The target is free methionine-R-sulfoxide reductase: MPNFKLINTQLAALLENETNLIANLANASALLNDSVDQLNWTGFYLYDPKENELVLGPFQGHPACMHIAMNKGVCGQSAAQRQALAVDDVTKFPGYISCDAAARSELVIPLIKDQQLLGVLDLDAPVEKRFDAKLQAGIQSFVDELIKHLD

The starting antibody Fv, numbered sequentially along each chain, is: VH: QVQLQQSGPRLVRPSQTLSLTCAISGDSVTGSLVMWSWIRQSPSRGLEWLGRTFYSGYWVNDYAVSVKSRITVNPDTSRNQFTLQLNSVTPEDTALYYCARELIIFSAPVSTVLDYWGQGTLVTVSS VL: QSALTQPASVSGSPGQSITISCTGTSSDIRSGDFFNWYQQHPDKAPKVLLYEVSKRPSGVSSRFSGSKSGNTASLTISGLQAEDQADYHCSSVLNPIEIVFGGGTKLTVL

Predicted complex (target, then binder):
Amino acid sequence: MPNFKLINTQLAALLENETNLIANLANASALLNDSVDQLNWTGFYLYDPKENELVLGPFQGHPACMHIAMNKGVCGQSAAQRQALAVDDVTKFPGYISCDAAARSELVIPLIKDQQLLGVLDLDAPVEKRFDAKLQAGIQSFVDELIKHLD
Amino acid sequence: QVQLQQSGPRLVRPSQTLSLTCAISGDSVTGSLVMWSWIRQSPSRGLEWLGRTFYSGYWVNDYAVSVKSRITVNPDTSRNQFTLQLNSVTPEDTALYYCARELIIFSAPVSTVLDYWGQGTLVTVSS
Amino acid sequence: QSALTQPASVSGSPGQSITISCTGTSSDIRSGDFFNWYQQHPDKAPKVLLYEVSKRPSGVSSRFSGSKSGNTASLTISGLQAEDQADYHCSSVLNPIEIVFGGGTKLTVL
């Protein structure tokens, strides 16, 4: 189990006094990818309100889908529902979109500040059932810390 | 130029393990953006994809549901090859077996194509 | 039964155009919009003709073209030649990780 107290302290220090969104998300994805093992993709999709879709943001891993429609795939459904979604087995998730051939389980957590959807954090793992309840709670605490530094 | 050279026994007795090897030249079994697949062909079932292995920071294996309980596909990085093991074979496993490179094409959603194939190994399962 | 349906055989004369269809019969095939086509001569391994519906690898003749309408992919061979006599297989993806093949179509050049 990763030490999220330490990780969140490192995140806060890393993002302190930086206001550039892309820089902060780039470092957040790198820190999370370095801190949690068995991830093959760690990154963000940013909400585009003009097109009402998610657009690829900073990430660690192989190239991925550039655009995801709302309510499509795990990311689009998490964004539309404004709820974290954990998928234990991608082959059993209705409407799954394969943006990473290595993904076997996935966690998506929406980034919401002041009731506005900013995007989602998306984590893929190459094994089934990677994201148990304890790990989900830790990653949610990371998102809660990250949100303080956006905008 | 990528070439795939197959080897392994052509006759296997029922209940035993079918084992085949695919040697890769012109590419690496740990190559990025490629996967390594086994396919078989029989008159009754046509072409059937069996499974794959590939490296994406971690080794990943996928297997067809029909054989998932009996199949293992393993890389061998020191020899730049990958193997098929199919346990507990029956005469219904008699087929022409191919290895192939599976190229990952980045699109939305991701797609793949089997762009290089071995020459095939006819494996007969008979007592 | 395959999740992809092809006609068992088609025939044509030299110089004609022929079309081979490949229809997804499962809702999971419809969510995968990518169809590949493979040509297989007797006693040879399959060779990729088209990927992602219509894209040709280097070295494949422009006589081979592909299209898709709904969940049906089509391979068209124009200017039919004797060496086009072969088996033709379509493929797609089922349950996002499984490759599935059609039953194959035997093309006879008369």

All structures and binding outcomes here are computed predictions, not measurements.

## Variant 1

Are heavy F106L and heavy V110T together expected to increase affinity?

Prediction: No, a large decrease is expected. In the starting design, heavy F106 rests against target P63, while heavy V110 contacts target S98 and C99 and pairs its backbone with that of S98. The variant cannot be placed reliably on the target, so neither mutation can be blamed alone. The start remains the running best.

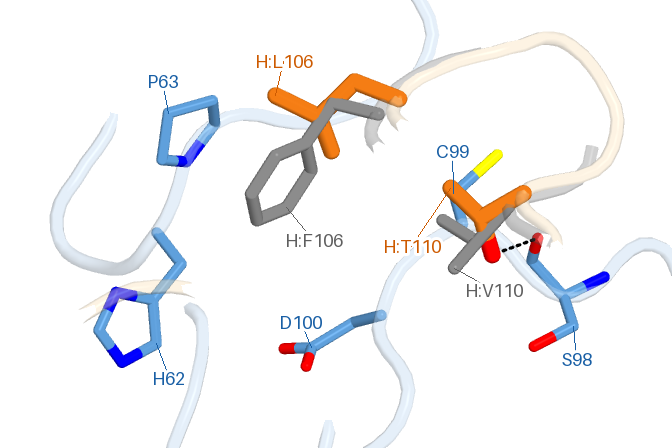
Heavy F106L and V110T near target P63, S98 and C99, with old side chains gray, new ones orange and target residues blue. In every panel, a dashed line is a polar contact in that particular model; the text counts only contacts that most of the models share.

## Variant 2

With heavy S56N, would the binder hold the target more firmly?

Prediction: No, much less firmly. Heavy S56, in CDR-H2, hydrogen-bonds to target H62. With asparagine, no trustworthy bound structure emerges, which suggests that the larger amide fits poorly where the small hydroxyl sits.

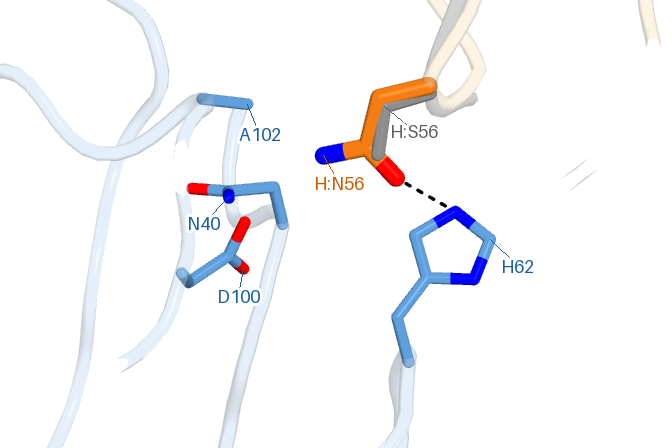
Heavy S56N near target N40, H62, D100 and A102.

## Variant 3

Is heavy F54Y with heavy F106M predicted to improve on the running best?

Prediction: No, it is a large step backward. Heavy F54 lies against target A101 and A102, and heavy F106 against target P63. An added hydroxyl may be unwelcome beside the alanines, but the binding geometry becomes uncertain and the two effects cannot be separated.

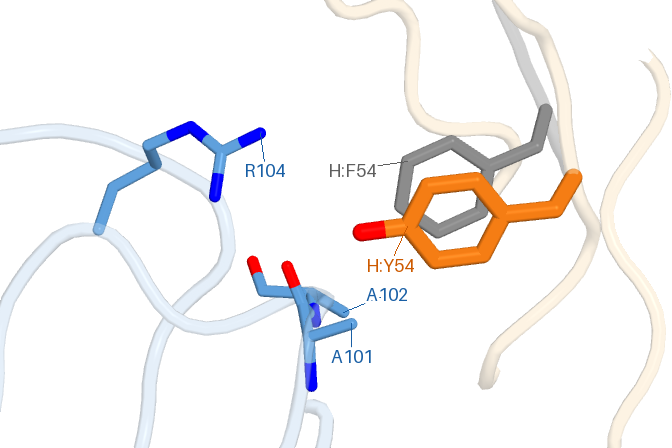
Heavy F54Y near target A101, A102 and R104.

## Variant 4

For binding, is heavy G57K an improvement or a regression?

Prediction: An improvement. Glycine at this CDR-H2 position makes no lasting contact. Lysine reaches out to hydrogen-bond with target N33 and the backbone of target L39, so its length and donor group probably explain the gain. This variant becomes the running best.

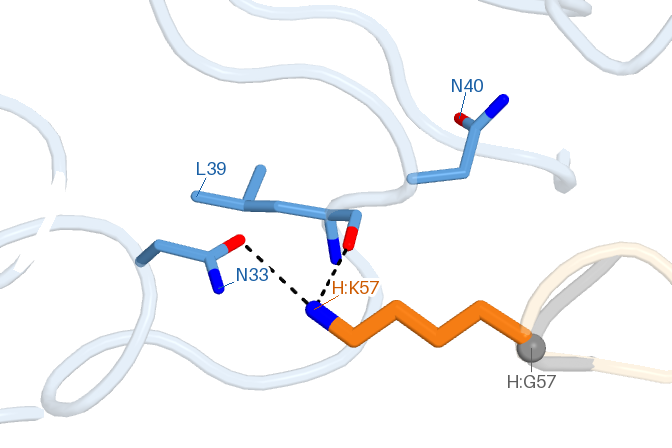
Heavy G57K near target N33, L39 and N40.

## Variant 5

Is heavy F106V with light I97R good or bad news for binding?

Prediction: Good news, as binding rises greatly. Heavy V106 keeps the phenylalanine's contact with target P63 and adds A64. Light I97 touches target T91 and R104, whereas arginine lies against R104 despite their like charges.

Elsewhere, heavy R52 no longer sits close to target R104, perhaps easing repulsion, and target H62 trades its hydrogen bond with heavy S56 for one with the backbone of heavy Y55. The credit cannot be divided here, and both mutations join the running best.

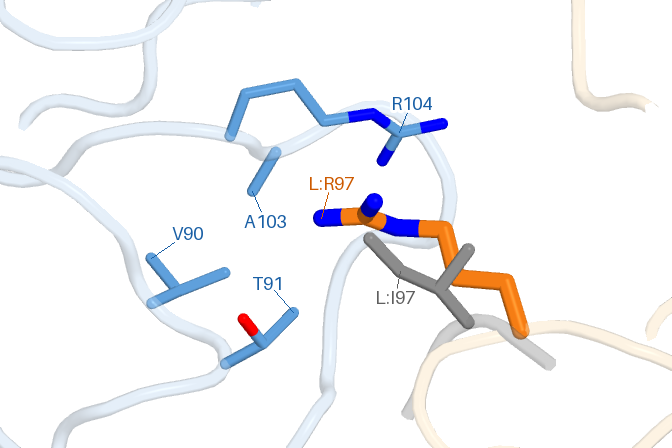
Light I97R near target T91 and R104.

## Variant 6

Is heavy V110Q expected to increase affinity?

Prediction: No, a decrease is expected. Glutamine keeps the backbone pairing with target S98 and adds hydrogen bonds to the backbones of target P63 and C99. However, valine's packing against target S98 disappears, as does heavy K57's bond to the target N33 backbone. The new bonds may not repay the cost of burying a polar group.

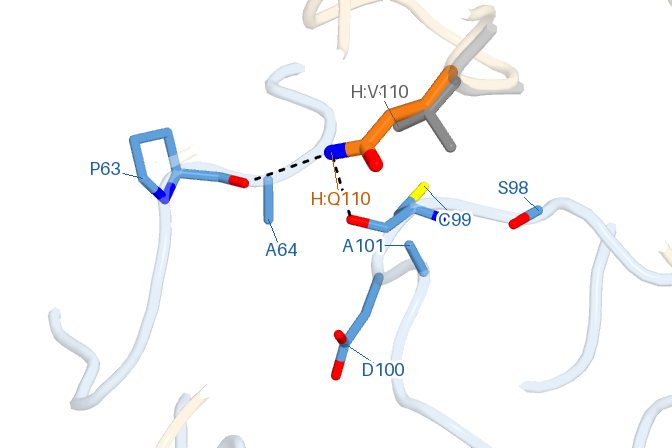
Heavy V110Q near target P63, S98 and C99.

## Variant 7

With light R97T, would the binder grip more firmly?

Prediction: No, less firmly. Arginine in CDR-L3 lies against target R104, which threonine hardly reaches. Removing the like charge might seem helpful, but the long side chain's packing apparently outweighs any repulsion.

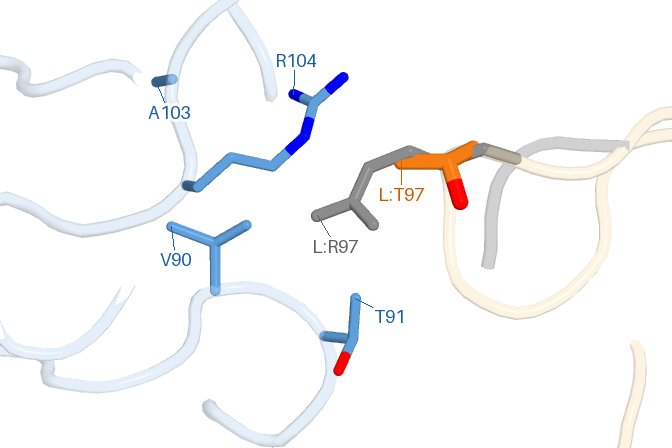
Light R97T near target T91 and R104.

## Variant 8

Does heavy F54N with light R97V improve on the running best?

Prediction: No, it falls far behind. Heavy N54 only grazes target A101 and A102, which the phenylalanine covers, and light V97 gives up most of the contact with target R104. Heavy M35 and V60 gain contacts with the alanines, seemingly too little to offset the two shortened side chains.

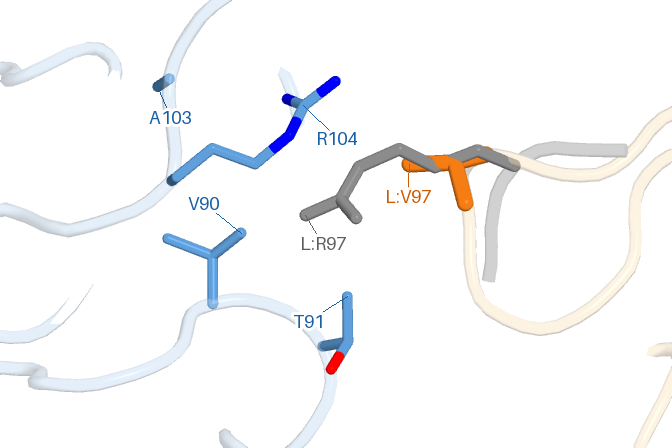
Light R97V near target T91 and R104.

## Variant 9

Is heavy K57H an improvement or a regression in binding?

Prediction: A large regression. Histidine still rests against target N40 but loses lysine's hydrogen bonds to target N33 and L39. The short, rigid ring probably cannot reach those acceptors, implying that merely occupying this space is insufficient.

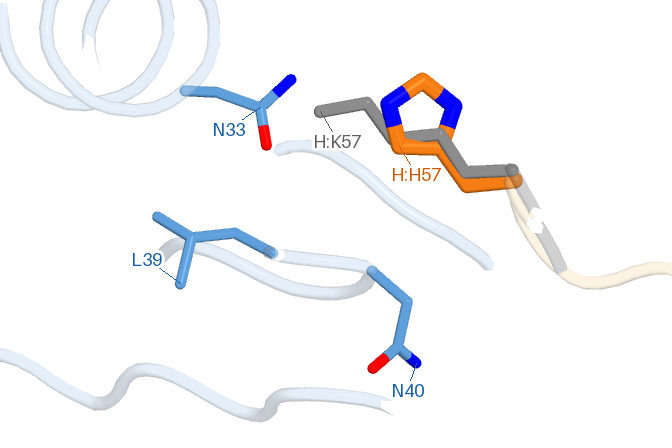
Heavy K57H near target N33, L39 and N40.

## Variant 10

Is heavy V60L with heavy S107G good or bad news for binding?

Prediction: It is neutral news. Heavy L60 turns glancing contacts with target A102 and P126 into closer packing, while heavy position 107 stays peripheral. Heavy S56 and K57 lose bonds to target N40 and the N33 backbone, respectively, which may cancel any gain. Neither mutation is kept.

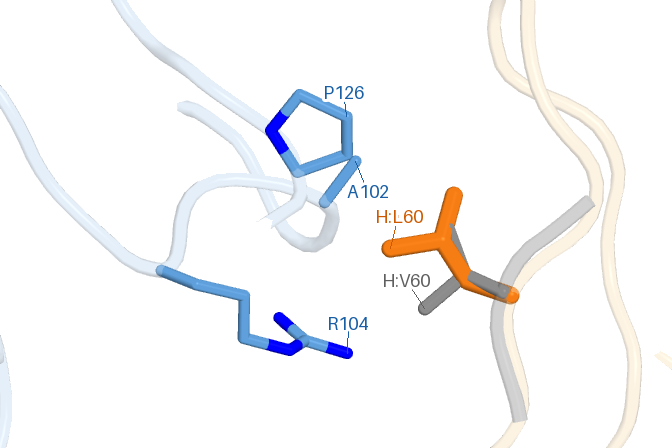
Heavy V60L near target A102, R104 and P126.

## Variant 11

Is heavy P109M expected to raise affinity?

Prediction: No, essentially no change is expected. The CDR-H3 proline sits against target S98, whereas methionine only brushes target C65, I97 and S98. The proline's contact therefore seems dispensable, and the running best stands.

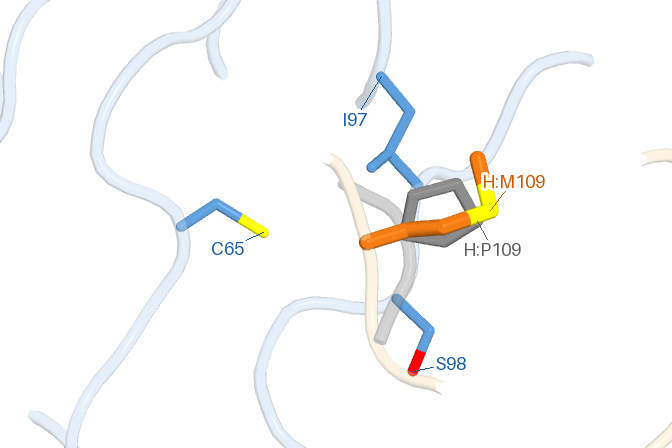
Heavy P109M near target C65, I97 and S98.

## Variant 12

With heavy S56M and heavy A108L, would the binder hold on more firmly?

Prediction: No, far less firmly. Heavy M56 exchanges serine's hydrogen bond to target N40 for contact with target H62 and A102, and neighbouring heavy Y55 and K57 also lose bonds. Heavy L108 touches target C65, as alanine does. Crowding in CDR-H2 is a plausible cause, although the leucine may contribute.

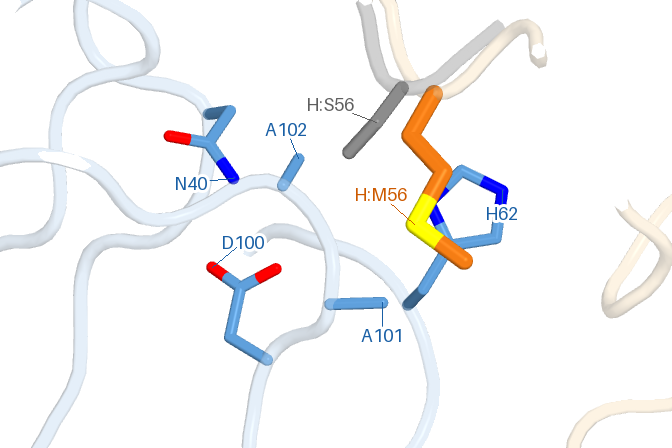
Heavy S56M near target N40, H62 and A102.

## Variant 13

Is heavy L33R with heavy S56N predicted to improve on the running best?

Prediction: No, it is a major step backward. Heavy R33, in CDR-H1, largely loses leucine's nonpolar contact with target P63. Heavy N56 bonds to target D100 instead of N40 and presses against H62 and A102, while heavy Y55 and K57 again lose bonds. Asparagine already fares badly alone, so it probably accounts for some of the decline.

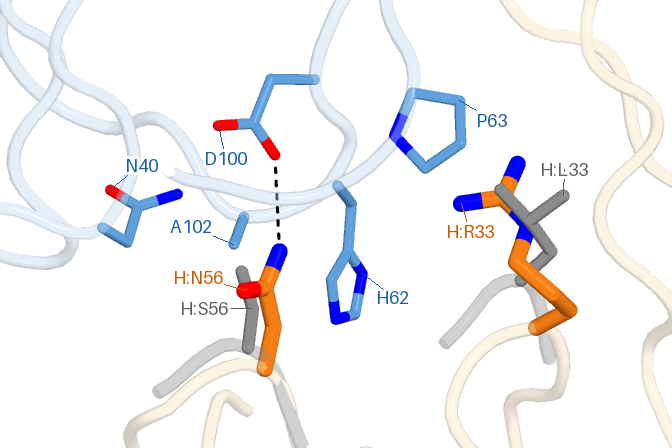
Heavy L33R and S56N near target N40, H62, P63 and D100.

## Variant 14

Is heavy S56Y with light R97K an improvement or a regression?

Prediction: A large regression. In the running best, heavy S56 bonds to target N40 and light R97 contacts target R104. The variant yields no dependable complex to compare. Tyrosine's bulk fits the pattern at heavy position 56, but the lysine's effect is unresolved.

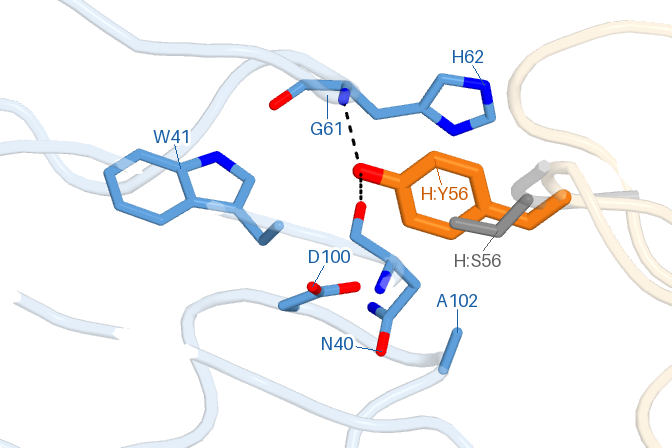
Heavy S56Y near target N40, W41, H62 and D100.

## Variant 15

Is heavy Y55D good or bad news for binding?

Prediction: Neither, as binding stays about level. Both residues hydrogen-bond to target H62 through their backbone, which probably explains why such different side chains are tolerated. The mutation is not carried forward.

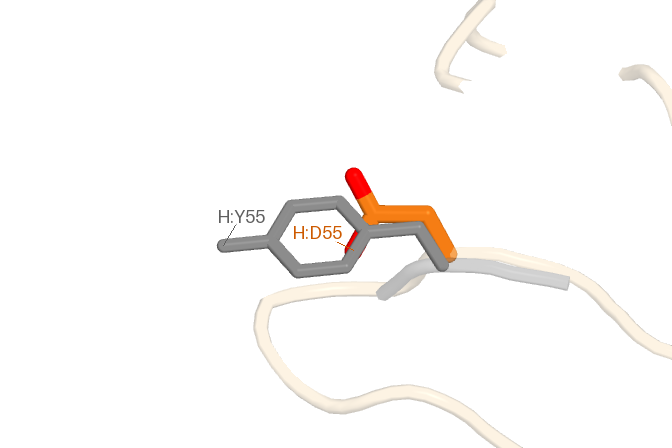
Heavy Y55D, with no target residue close enough to be drawn.

## Variant 16

Is heavy P109E expected to increase affinity?

Prediction: Yes, an increase is expected. Glutamate gives up proline's packing against target S98 and only skims target C65, I97 and S98. Heavy V106 shifts from target P63 to C65, which heavy A108 releases. These contacts do not clearly explain the gain, and since methionine is neutral here, removing proline seems insufficient. This variant becomes the running best.

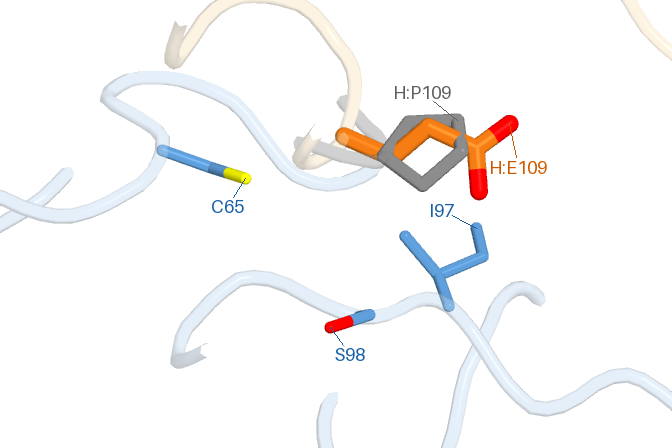
Heavy P109E near target C65, I97 and S98.

## Variant 17

With heavy N61D and heavy S107V, would the binder hold the target more firmly?

Prediction: No, about as firmly as before. Heavy D61, like asparagine, scarcely reaches target R104 and forms no salt bridge. Heavy V107 brushes target C65, as serine does, and also M66. Both positions seem too peripheral for these mutations to matter, and neither is kept.

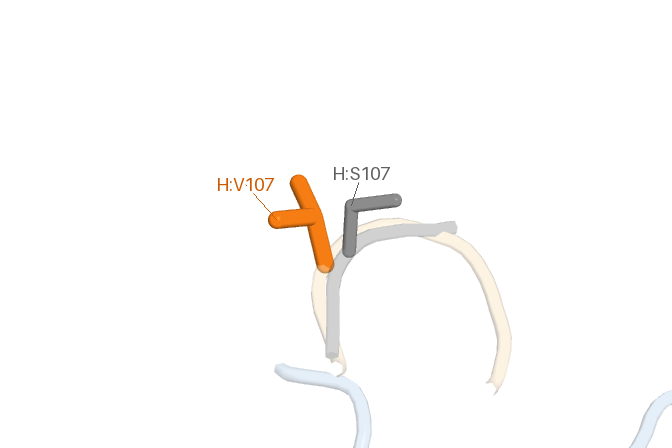
Heavy S107V, with no target residue close enough to be drawn.

## What the predictions favor

The best design overall carries heavy G57K, F106V and P109E with light I97R, and is predicted to bind far better than the start: VH: QVQLQQSGPRLVRPSQTLSLTCAISGDSVTGSLVMWSWIRQSPSRGLEWLGRTFYSKYWVNDYAVSVKSRITVNPDTSRNQFTLQLNSVTPEDTALYYCARELIIVSAEVSTVLDYWGQGTLVTVSS VL: QSALTQPASVSGSPGQSITISCTGTSSDIRSGDFFNWYQQHPDKAPKVLLYEVSKRPSGVSSRFSGSKSGNTASLTISGLQAEDQADYHCSSVLNPREIVFGGGTKLTVL

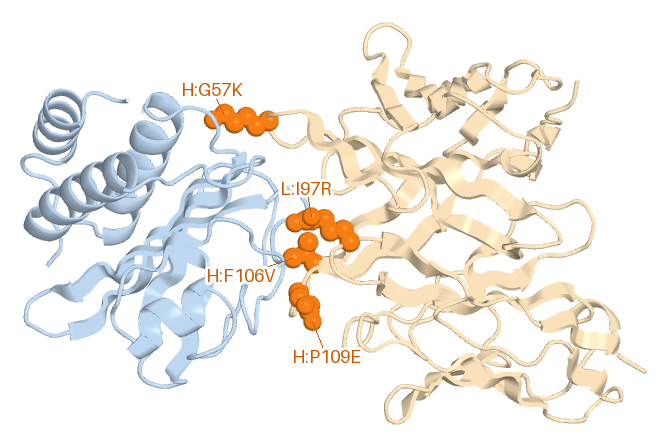
The final complex, with the target pale blue, the binder pale orange and side chains that differ from the start as orange spheres.

The confidently modelled interface lies mostly on target loops. In CDR-H2, the predictions favor aromatic heavy F54 over target A101 and A102, small heavy S56 bonding to target N40, and a long donor, heavy K57, reaching target N33 and L39. Heavy Y58 contacts target D37, Q38 and P126, and heavy D62 forms a salt bridge with target R104, though neither position is varied.

In CDR-H3, they favor compact nonpolar side chains, with heavy V106 against target A64 and C65 and heavy V110 against target S98 and C99. Glutamate is preferred at heavy position 109, for unclear reasons. Light position 97 does best with arginine alongside target R104, despite the shared charge.

The predictions argue against enlarging heavy S56, shortening heavy K57 or light R97, and putting a polar side chain at heavy position 110. Extra contacts appear to offer little when they disturb the hydrogen bonds around heavy positions 55 to 57.